# Designing a minibinder against quinol oxidase

Target, quinol oxidase from Pseudomonadota (possibly a single domain): MISSVTGAEGTTPYTAVKNAKGVQEIVMTAKSYSFSPDRVIVQVGVAVELKIKKSGWTPHTFIIDDPASGLDIKEKLRASKYTVIKFTPEQKGEFAFYCGKKLPFGKSHREKGMHGILEVR

Starting binder: DLRRFLRLIRKYARNPRQSDRNVAELRRRAREHPGEDFAAEFVESYEAFRRRNPRLTARQARRFLRALERYARDA

The predicted pose of the binder on its target:
């Protein structure tokens, strides 16, 4: 009961910037129960390098499995170093990413708010 | 800390009164150590499990423990 308001501060949508090699770099934090940023904007057809740091002890994953995206990403996140995910989005649109973890009898992490949008332009 | 956490889960399996004391301790630990967020999630899961299983059998407790151990391996 209690601190339902303090988790409402969203992250500013993040537009990826290309590095010297032309790769769109994104740095993200995963914690219970959110990704930050939770909206990321990338250009279609340009390689993406997504680095995710997990904080805390709770296991988390990063999943994009919407068939419309043309992506099939399912990665367990590491506790002590960045998990690096590389992909090239080939379809424009907005596609959900989420954590698929769930303890028995509990809400899934996605139901607790651990999801976001990959916006491919 | 994962091993200590699993030892507490096993105590939950054997004795409802001890389980209630252990859950109270885990709730306190979660408040005092935010980096140990796993404890808070466990408390949520355990309380839901007990509401659906108010008369805890040894079989039910073992099944719950195994599910928690599988979840915890990914921590």
């Amino acid at each position: 009961m209690i601190s339902s308001v303090t988790g409402a501060e969203g992250t500013t949508p993040y537009t990826a910037v290309k590095n010297a090699k032309g790769v769109q770099e994104i740095v993200m934090t995963a914690k219970s129960y959110s990704f930050s940023p939770d909206r990321v904007i990338v250009q279609v057809g340009v390689a993406v390098e997504l680095k995710i740091k997990k904080s805390g002890w709770t296991p988390h994953t990063f999943i994009i499995d919407d068939p419309a995206s043309g992506l099939d990403i399912k990665e367990k996140l590491r506790a002590s170093k960045y998990t690096v995910i590389k992909f090239t989005p080939e379809q424009k649109g907005e596609f959900a990413f989420y954590c698929g973890k769930k303890l028995p009898f509990g809400k899934s992490h996605r139901e607790k708010g651990m999801h976001g949008i990959l916006e491919v332009r | 800390d994962l091993r200590r956490f699993l030892r507490l889960i096993r105590k939950y399996a054997r004795n409802p009164r001890q389980s209630d004391r252990n859950v109270a301790e885990l709730r306190r630990r979660a408040r005092e150590h935010p980096g140990e967020d796993f404890a808070a999630e466990f408390v949520e899961s355990y309380e839901a499990f007990r509401r659906r299983n108010p008369r805890l059998t040894a079989r039910q407790a073992r099944r719950f423990l195994r599910a928690l151990e599988r979840y915890a391996r990914d921590a």

All structures and binding effects here are predicted from computer models rather than measured.

## Helix 3 and its neighbours

Q: Round 1 changes binder Glu41 to Tyr, Glu44 to Arg, Ser45 to Asp and Arg52 to Ala. On the target, Glu41 hydrogen-bonds to His109, Glu44 forms a salt bridge with Lys112, Ser45 bonds to the Pro104 backbone and Arg52 rests on Phe105. In the model, does this tighten or loosen the complex?

A: It loosens it greatly, leaving no reliable binding pose. Charge repulsion between Arg44 and target Lys112 is one possible cause.

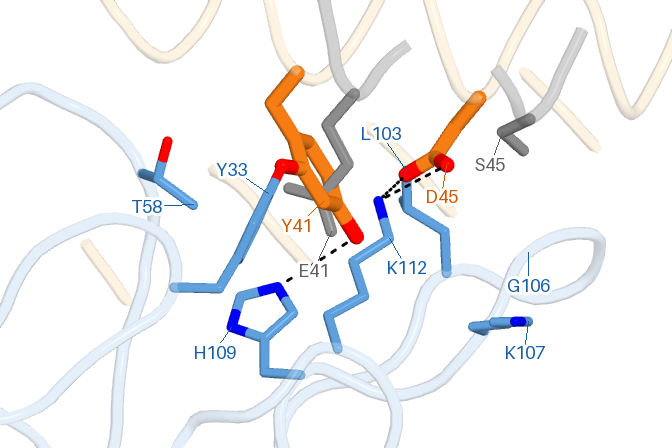
Glu41 to Tyr and Ser45 to Asp near target Tyr33, Leu103 and His109, with old side chains gray, new ones orange and the target blue. Each close-up shows one of several predicted models, with close polar atoms joined by dashes; a bond that most other predictions lack is treated as absent in the text.

Q: Round 2 changes binder Glu41 to Leu, Phe49 to Leu, Arg52 to Trp and Leu68 to Arg. Glu41 and Leu68 touch target Leu103, while the other two touch target Phe105. Should I expect binding to stay intact or change?

A: Expect a change, much for the worse. The model cannot place this binder with confidence. Leu41 cannot hydrogen-bond to target His109, and Arg68 brings charge to a nonpolar contact, so either may contribute.

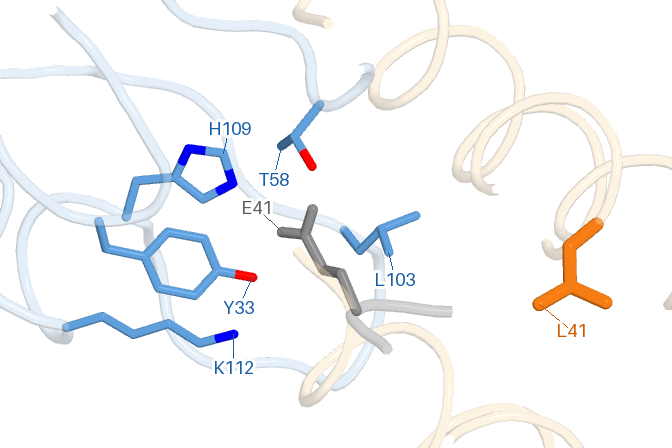
Glu41 to Leu, laid onto the earlier pose, near target Tyr33, Leu103 and His109.

Q: Round 3 changes binder Glu41 to Ile, Phe42 to Ser, Ala48 to Trp and Phe64 to Met. Glu41 bonds to target His109, Phe42 grazes target Leu103, and Ala48 and Phe64 meet target Phe105. Is predicted binding tighter or looser?

A: Looser, with an uncertain pose. Losing the hydrogen bond may matter, and removing two aromatic rings could disturb the binder's own packing.

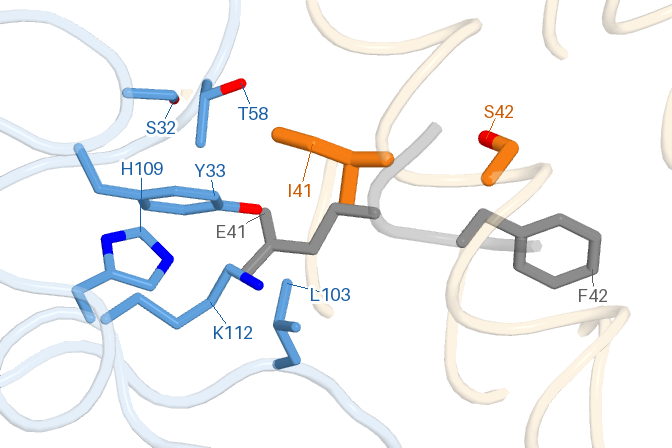
Glu41 to Ile and Phe42 to Ser near target Tyr33, Leu103 and His109.

Q: Round 4 changes binder Glu44 to Arg and Phe49 to Tyr. Glu44 pairs with target Lys112, and Phe49 lies against target Phe105. Does this make the modelled association less stable?

A: Yes, it becomes less stable, and no dependable pose emerges. The cause could be the reversed charge, the hydroxyl added to a hydrophobic contact, or both.

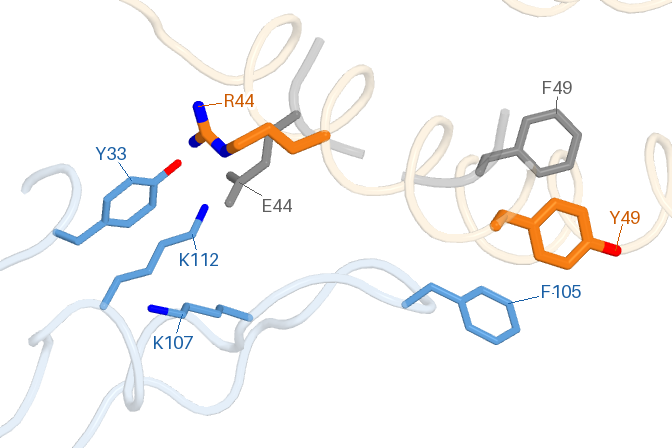
Glu44 to Arg and Phe49 to Tyr near target Phe105 and Lys112.

Q: Round 5 changes binder Glu36 to Arg and Phe38 to Tyr. Both touch target Trp57, and Phe38 also meets target Pro59 and bonds through its backbone to target Thr58. Does the modelled complex tighten or loosen?

A: Neither; it is about the same, so the starting design remains the incumbent, the best so far. Tyr38 keeps only the contact with target Trp57, Arg36 has no steady partner, and binder Leu68 leaves target Leu103. Retaining an aromatic ring at 38 may explain the tolerance.

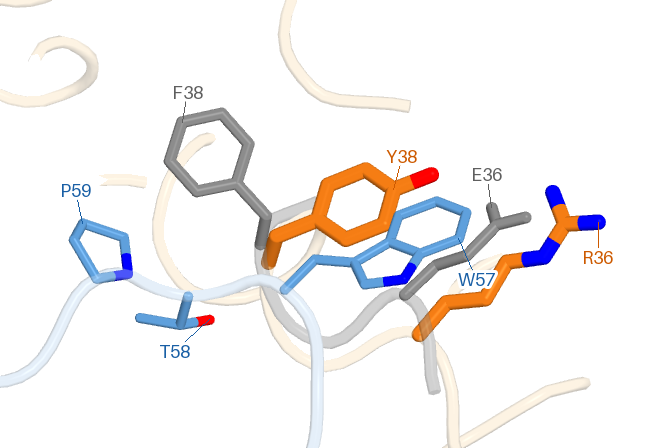
Phe38 to Tyr and Glu36 to Arg near target Trp57, Thr58 and Pro59.

## Around target Leu103 and Pro104

Q: Round 6 changes binder Asp37 to Glu, Glu44 to Asp, Leu68 to Phe and Tyr71 to Arg. On the target, Asp37 bonds to Ser32 and Thr58, Glu44 pairs with Lys112, and Leu68 touches Leu103. Tyr71 bonds to target His109 and lies against target Pro59 and Lys101 through Leu103. Should I expect binding to stay intact or change?

A: Expect it to become far worse, with no trustworthy pose. The acids keep their charge but change their reach, which may misalign their bonds. Arg71 may also be repelled by the target's lysines.

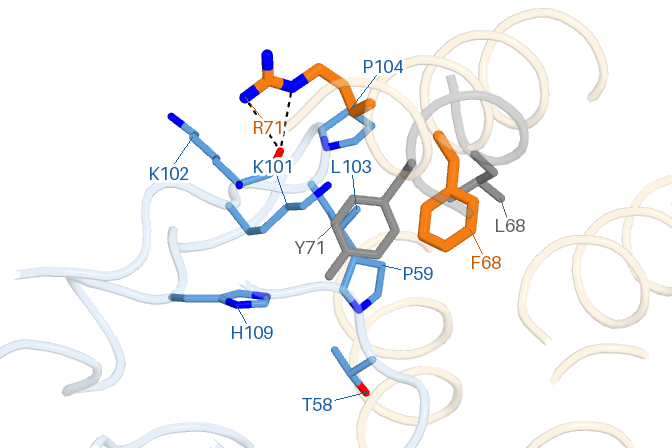
Tyr71 to Arg and Leu68 to Phe near target Pro59, Lys101, Leu103 and His109.

Q: Round 7 changes only binder Leu68 to Met, in helix 4, where leucine touches target Leu103. Tighter or looser binding in the model?

A: Tighter, and this design becomes the incumbent. Met68 rests on target Pro104. Binder Asp37 gains packing against target Gly56 and Thr58, and Glu41 against that same threonine, while binder Ser45 and Tyr71 leave target Leu103. Flexible, unbranched methionine may let both helices settle more comfortably.

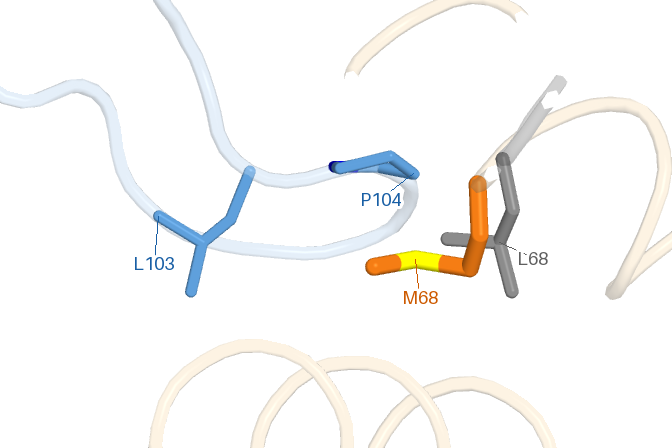
Leu68 to Met beside target Leu103 and Pro104.

Q: Round 8 changes binder Glu41 to Tyr and Arg52 to Met. In the incumbent, Glu41 hydrogen-bonds to target Tyr33 and His109, and Arg52 has no steady target partner. Is the predicted association less stable?

A: Yes, far less. Tyr41 touches both target rings but bonds instead to the target backbone at Leu103 and Lys107. Met52 reaches target Phe105, and binder Ser45 loses its bond to target Pro104. The new contacts apparently cannot make up for the original hydrogen bonds.

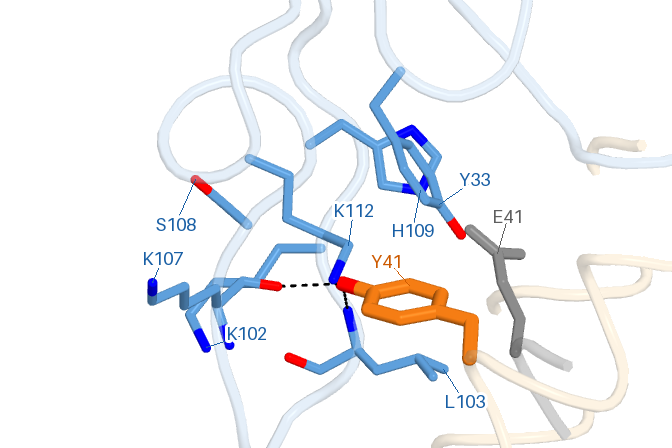
Glu41 to Tyr among target Tyr33, Leu103, Lys107 and His109.

## The target's Trp57 and Phe105 patches

Q: Round 9 changes binder Asp1 to Gly, Phe5 to Tyr, Glu25 to Leu and Leu26 to Met. They lie at the N-terminus and in helices 1 and 2, and none steadily touches the target. Does the modelled complex tighten or loosen?

A: It tightens, and all four replacements join Met68 in the incumbent. Tyr5 now lies against target Trp57 and Gly1 brushes it, while the other two make no steady target contact. Covering more of the tryptophan is a plausible benefit, though no replacement is tested alone.

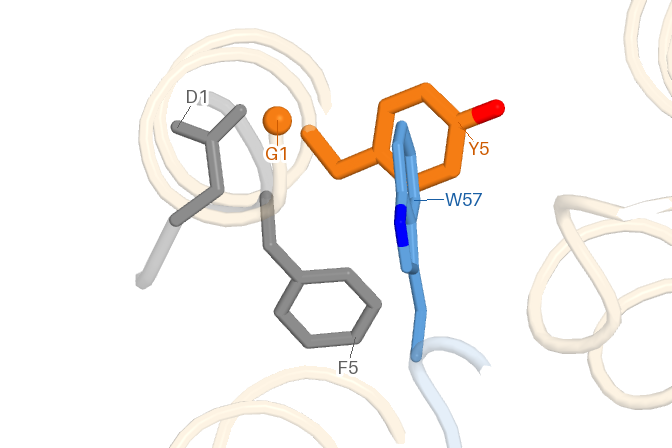
Phe5 to Tyr and Asp1 to Gly near target Trp57, with the old binder laid onto the new pose.

Q: Round 10 changes binder Arg29 to Ile, Glu36 to Leu, Glu44 to Asp and Phe49 to Val. Arg29 has no steady target contact, Glu36 touches target Trp57, Glu44 meets target Leu103 and Lys112, and Phe49 meets target Phe105. Should I expect binding to stay intact or change?

A: Expect a large change for the worse. The pose is too uncertain to read, but the shorter Asp44 and Val49 may fail to reach their partners.

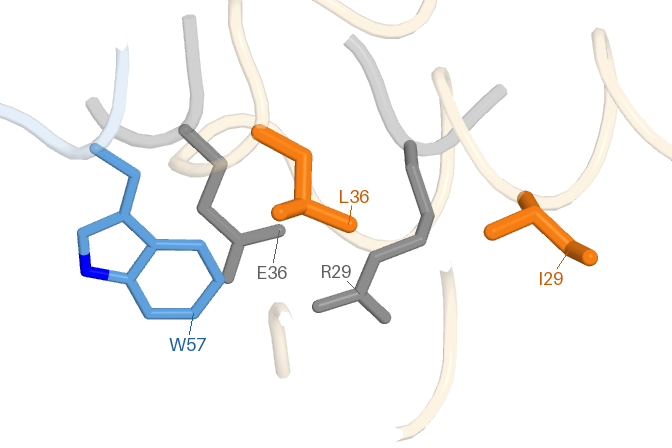
Glu36 to Leu and Arg29 to Ile, shown with target Trp57.

Q: Round 11 changes binder Phe49 to Leu and Phe64 to Glu. Both rings press against target Phe105. Is predicted binding tighter or looser?

A: Much looser. Both new side chains still touch target Phe105, so contact alone is not enough. Leucine offers less surface, and glutamate probably pays a penalty for shedding water beside a nonpolar ring.

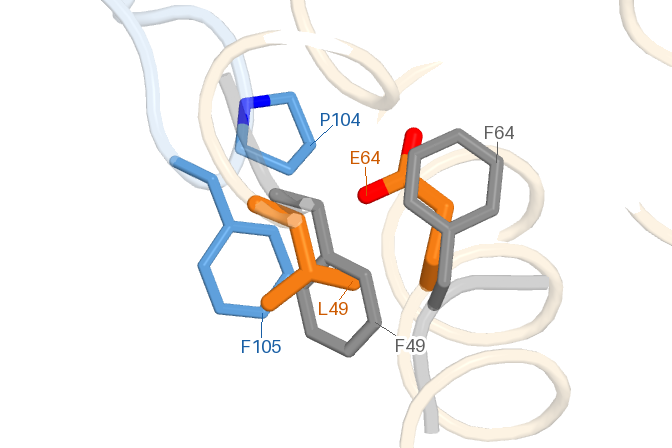
Phe64 to Glu and Phe49 to Leu near target Pro104 and Phe105.

Q: Round 12 changes binder Ser19 to Ala and Val23 to Ala, both in helix 2 and without steady target contacts. Does this make the modelled association less stable?

A: No, it becomes more stable, and the incumbent takes both replacements. Neither alanine engages the target, although binder Ala48 regains a contact with target Phe105 lost in round 9. The contacts explain little here; alanine's preference for helices may steady the fold.

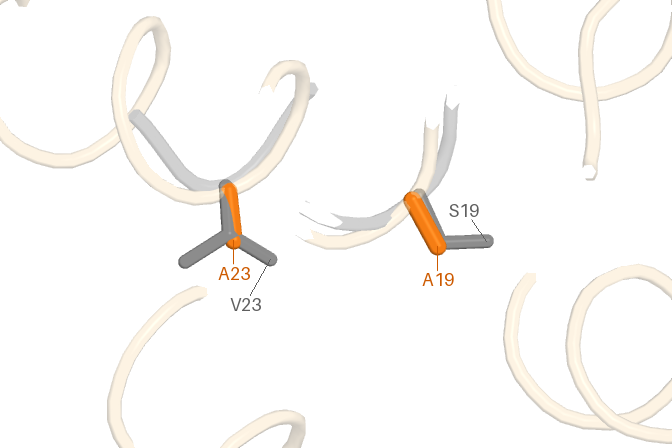
Ser19 to Ala and Val23 to Ala, with no target residue near enough to draw.

Q: Round 13 changes binder Glu36 to Asp and Asn53 to Tyr, both in loops. Glu36 leans on target Trp57, and Asn53 has no steady target partner. In the model, does the complex tighten or loosen?

A: It loosens. Asp36 only grazes the tryptophan, and Tyr53 finds no partner. Shorter reach may matter, but round 5 loses this contact without an overall penalty, so the cause is unclear.

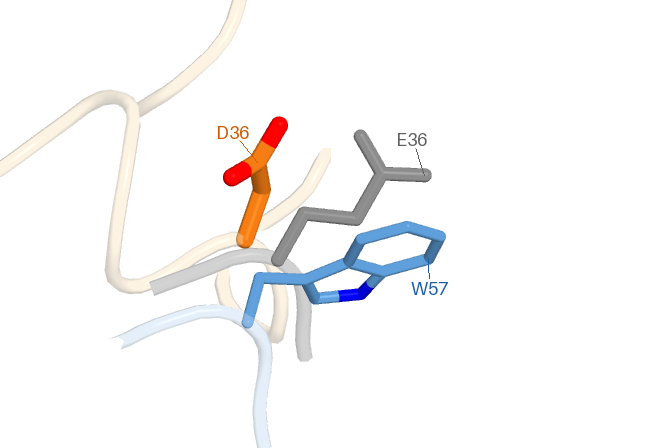
Glu36 to Asp beside target Trp57.

## Polar contacts of helices 3 and 4

Q: Round 14 changes binder Gly1 to Trp and Tyr71 to Asp. Gly1 skims target Trp57, while Tyr71 touches target Pro59 and Pro104 and bonds to target His109. Should I expect binding to stay intact or change?

A: Expect much worse binding, without a reliable pose. Aspartate probably cannot cover the prolines or reach the histidine, though the bulky Trp1 may also interfere.

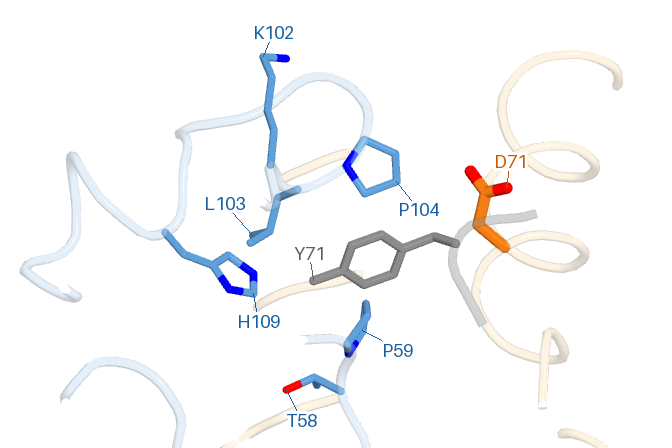
Tyr71 to Asp, laid onto the earlier pose, near target Pro59, Pro104 and His109.

Q: Round 15 changes binder Tyr5 to Pro, Ser45 to Ile, Phe64 to Tyr and Asp74 to Val. On the target, Tyr5 touches Trp57, Ser45 bonds to the Pro104 backbone, Phe64 meets Phe105, and Asp74 forms salt bridges with Lys76 and Lys101. Tighter or looser binding in the model?

A: Far looser. Ile45 touches target Leu103 and Pro104 without the hydrogen bond, Val74 loses the salt bridges, and Tyr64 scarcely reaches target Phe105. Binder Glu41 also loses its bond to target His109. Pro5 still meets target Trp57 but may distort helix 1. The lost polar bonds likely contribute.

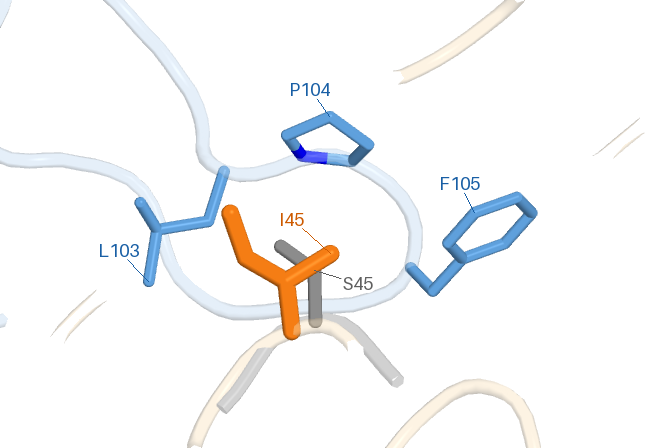
Ser45 to Ile near target Leu103, Pro104 and Phe105.

Q: Round 16 changes only binder Glu44 to Met. Glu44 touches target Leu103 and forms a salt bridge with target Lys112. Is the predicted association less stable?

A: Yes, it is less stable. Met44 touches both partners but cannot form the salt bridge, which suggests that the charge itself matters here.

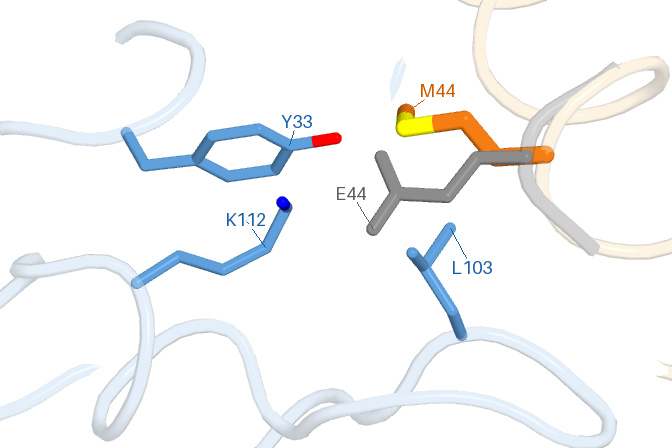
Glu44 to Met near target Tyr33, Leu103 and Lys112.

## The whole interface

The best design is the incumbent from round 12, predicted to bind far better than the start. It carries Asp1 to Gly, Phe5 to Tyr, Ser19 to Ala, Val23 to Ala, Glu25 to Leu, Leu26 to Met and Leu68 to Met.

Final binder: GLRRYLRLIRKYARNPRQADRNAALMRRRAREHPGEDFAAEFVESYEAFRRRNPRLTARQARRFLRAMERYARDA

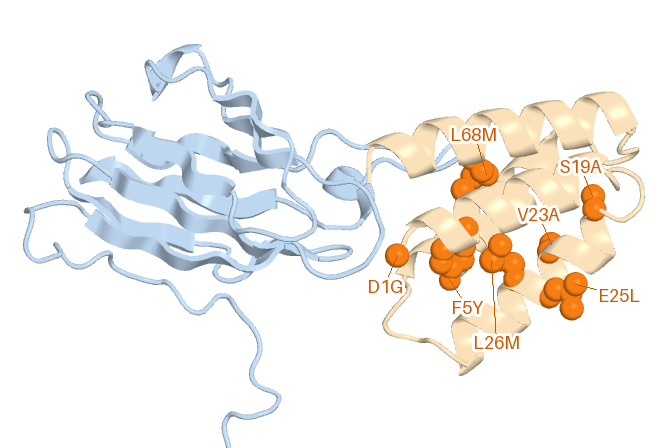
The final complex, with the target pale blue, the binder pale orange and side chains that differ from the start as orange spheres.

The predictions favor an interface carried by binder helices 3 and 4, with well-placed polar groups. On the target, Ser32 and Thr58 take hydrogen bonds with Asp37, Tyr33 and His109 with Glu41, and the Pro104 backbone with Ser45. Binder Glu44 and Asp74 supply negative charges for the target's lysines.

They also favor nonpolar cover for the target's loops: Phe49 and Phe64 on target Phe105, flexible Met68 on target Pro104, Tyr71 on target Pro59 and Pro104, and aromatic rings at binder positions 5 and 38 on target Trp57. The alanine pair in helix 2 appears to help indirectly.

Only the replacements at 44 and 68 are tested alone, so the other preferences are less certain. The predictions argue against removing or reversing the charge at 44, bringing charge to the nonpolar contacts, replacing Tyr71 with a charged residue, and trading the hydrogen bonds at 41 and 45 for bulk.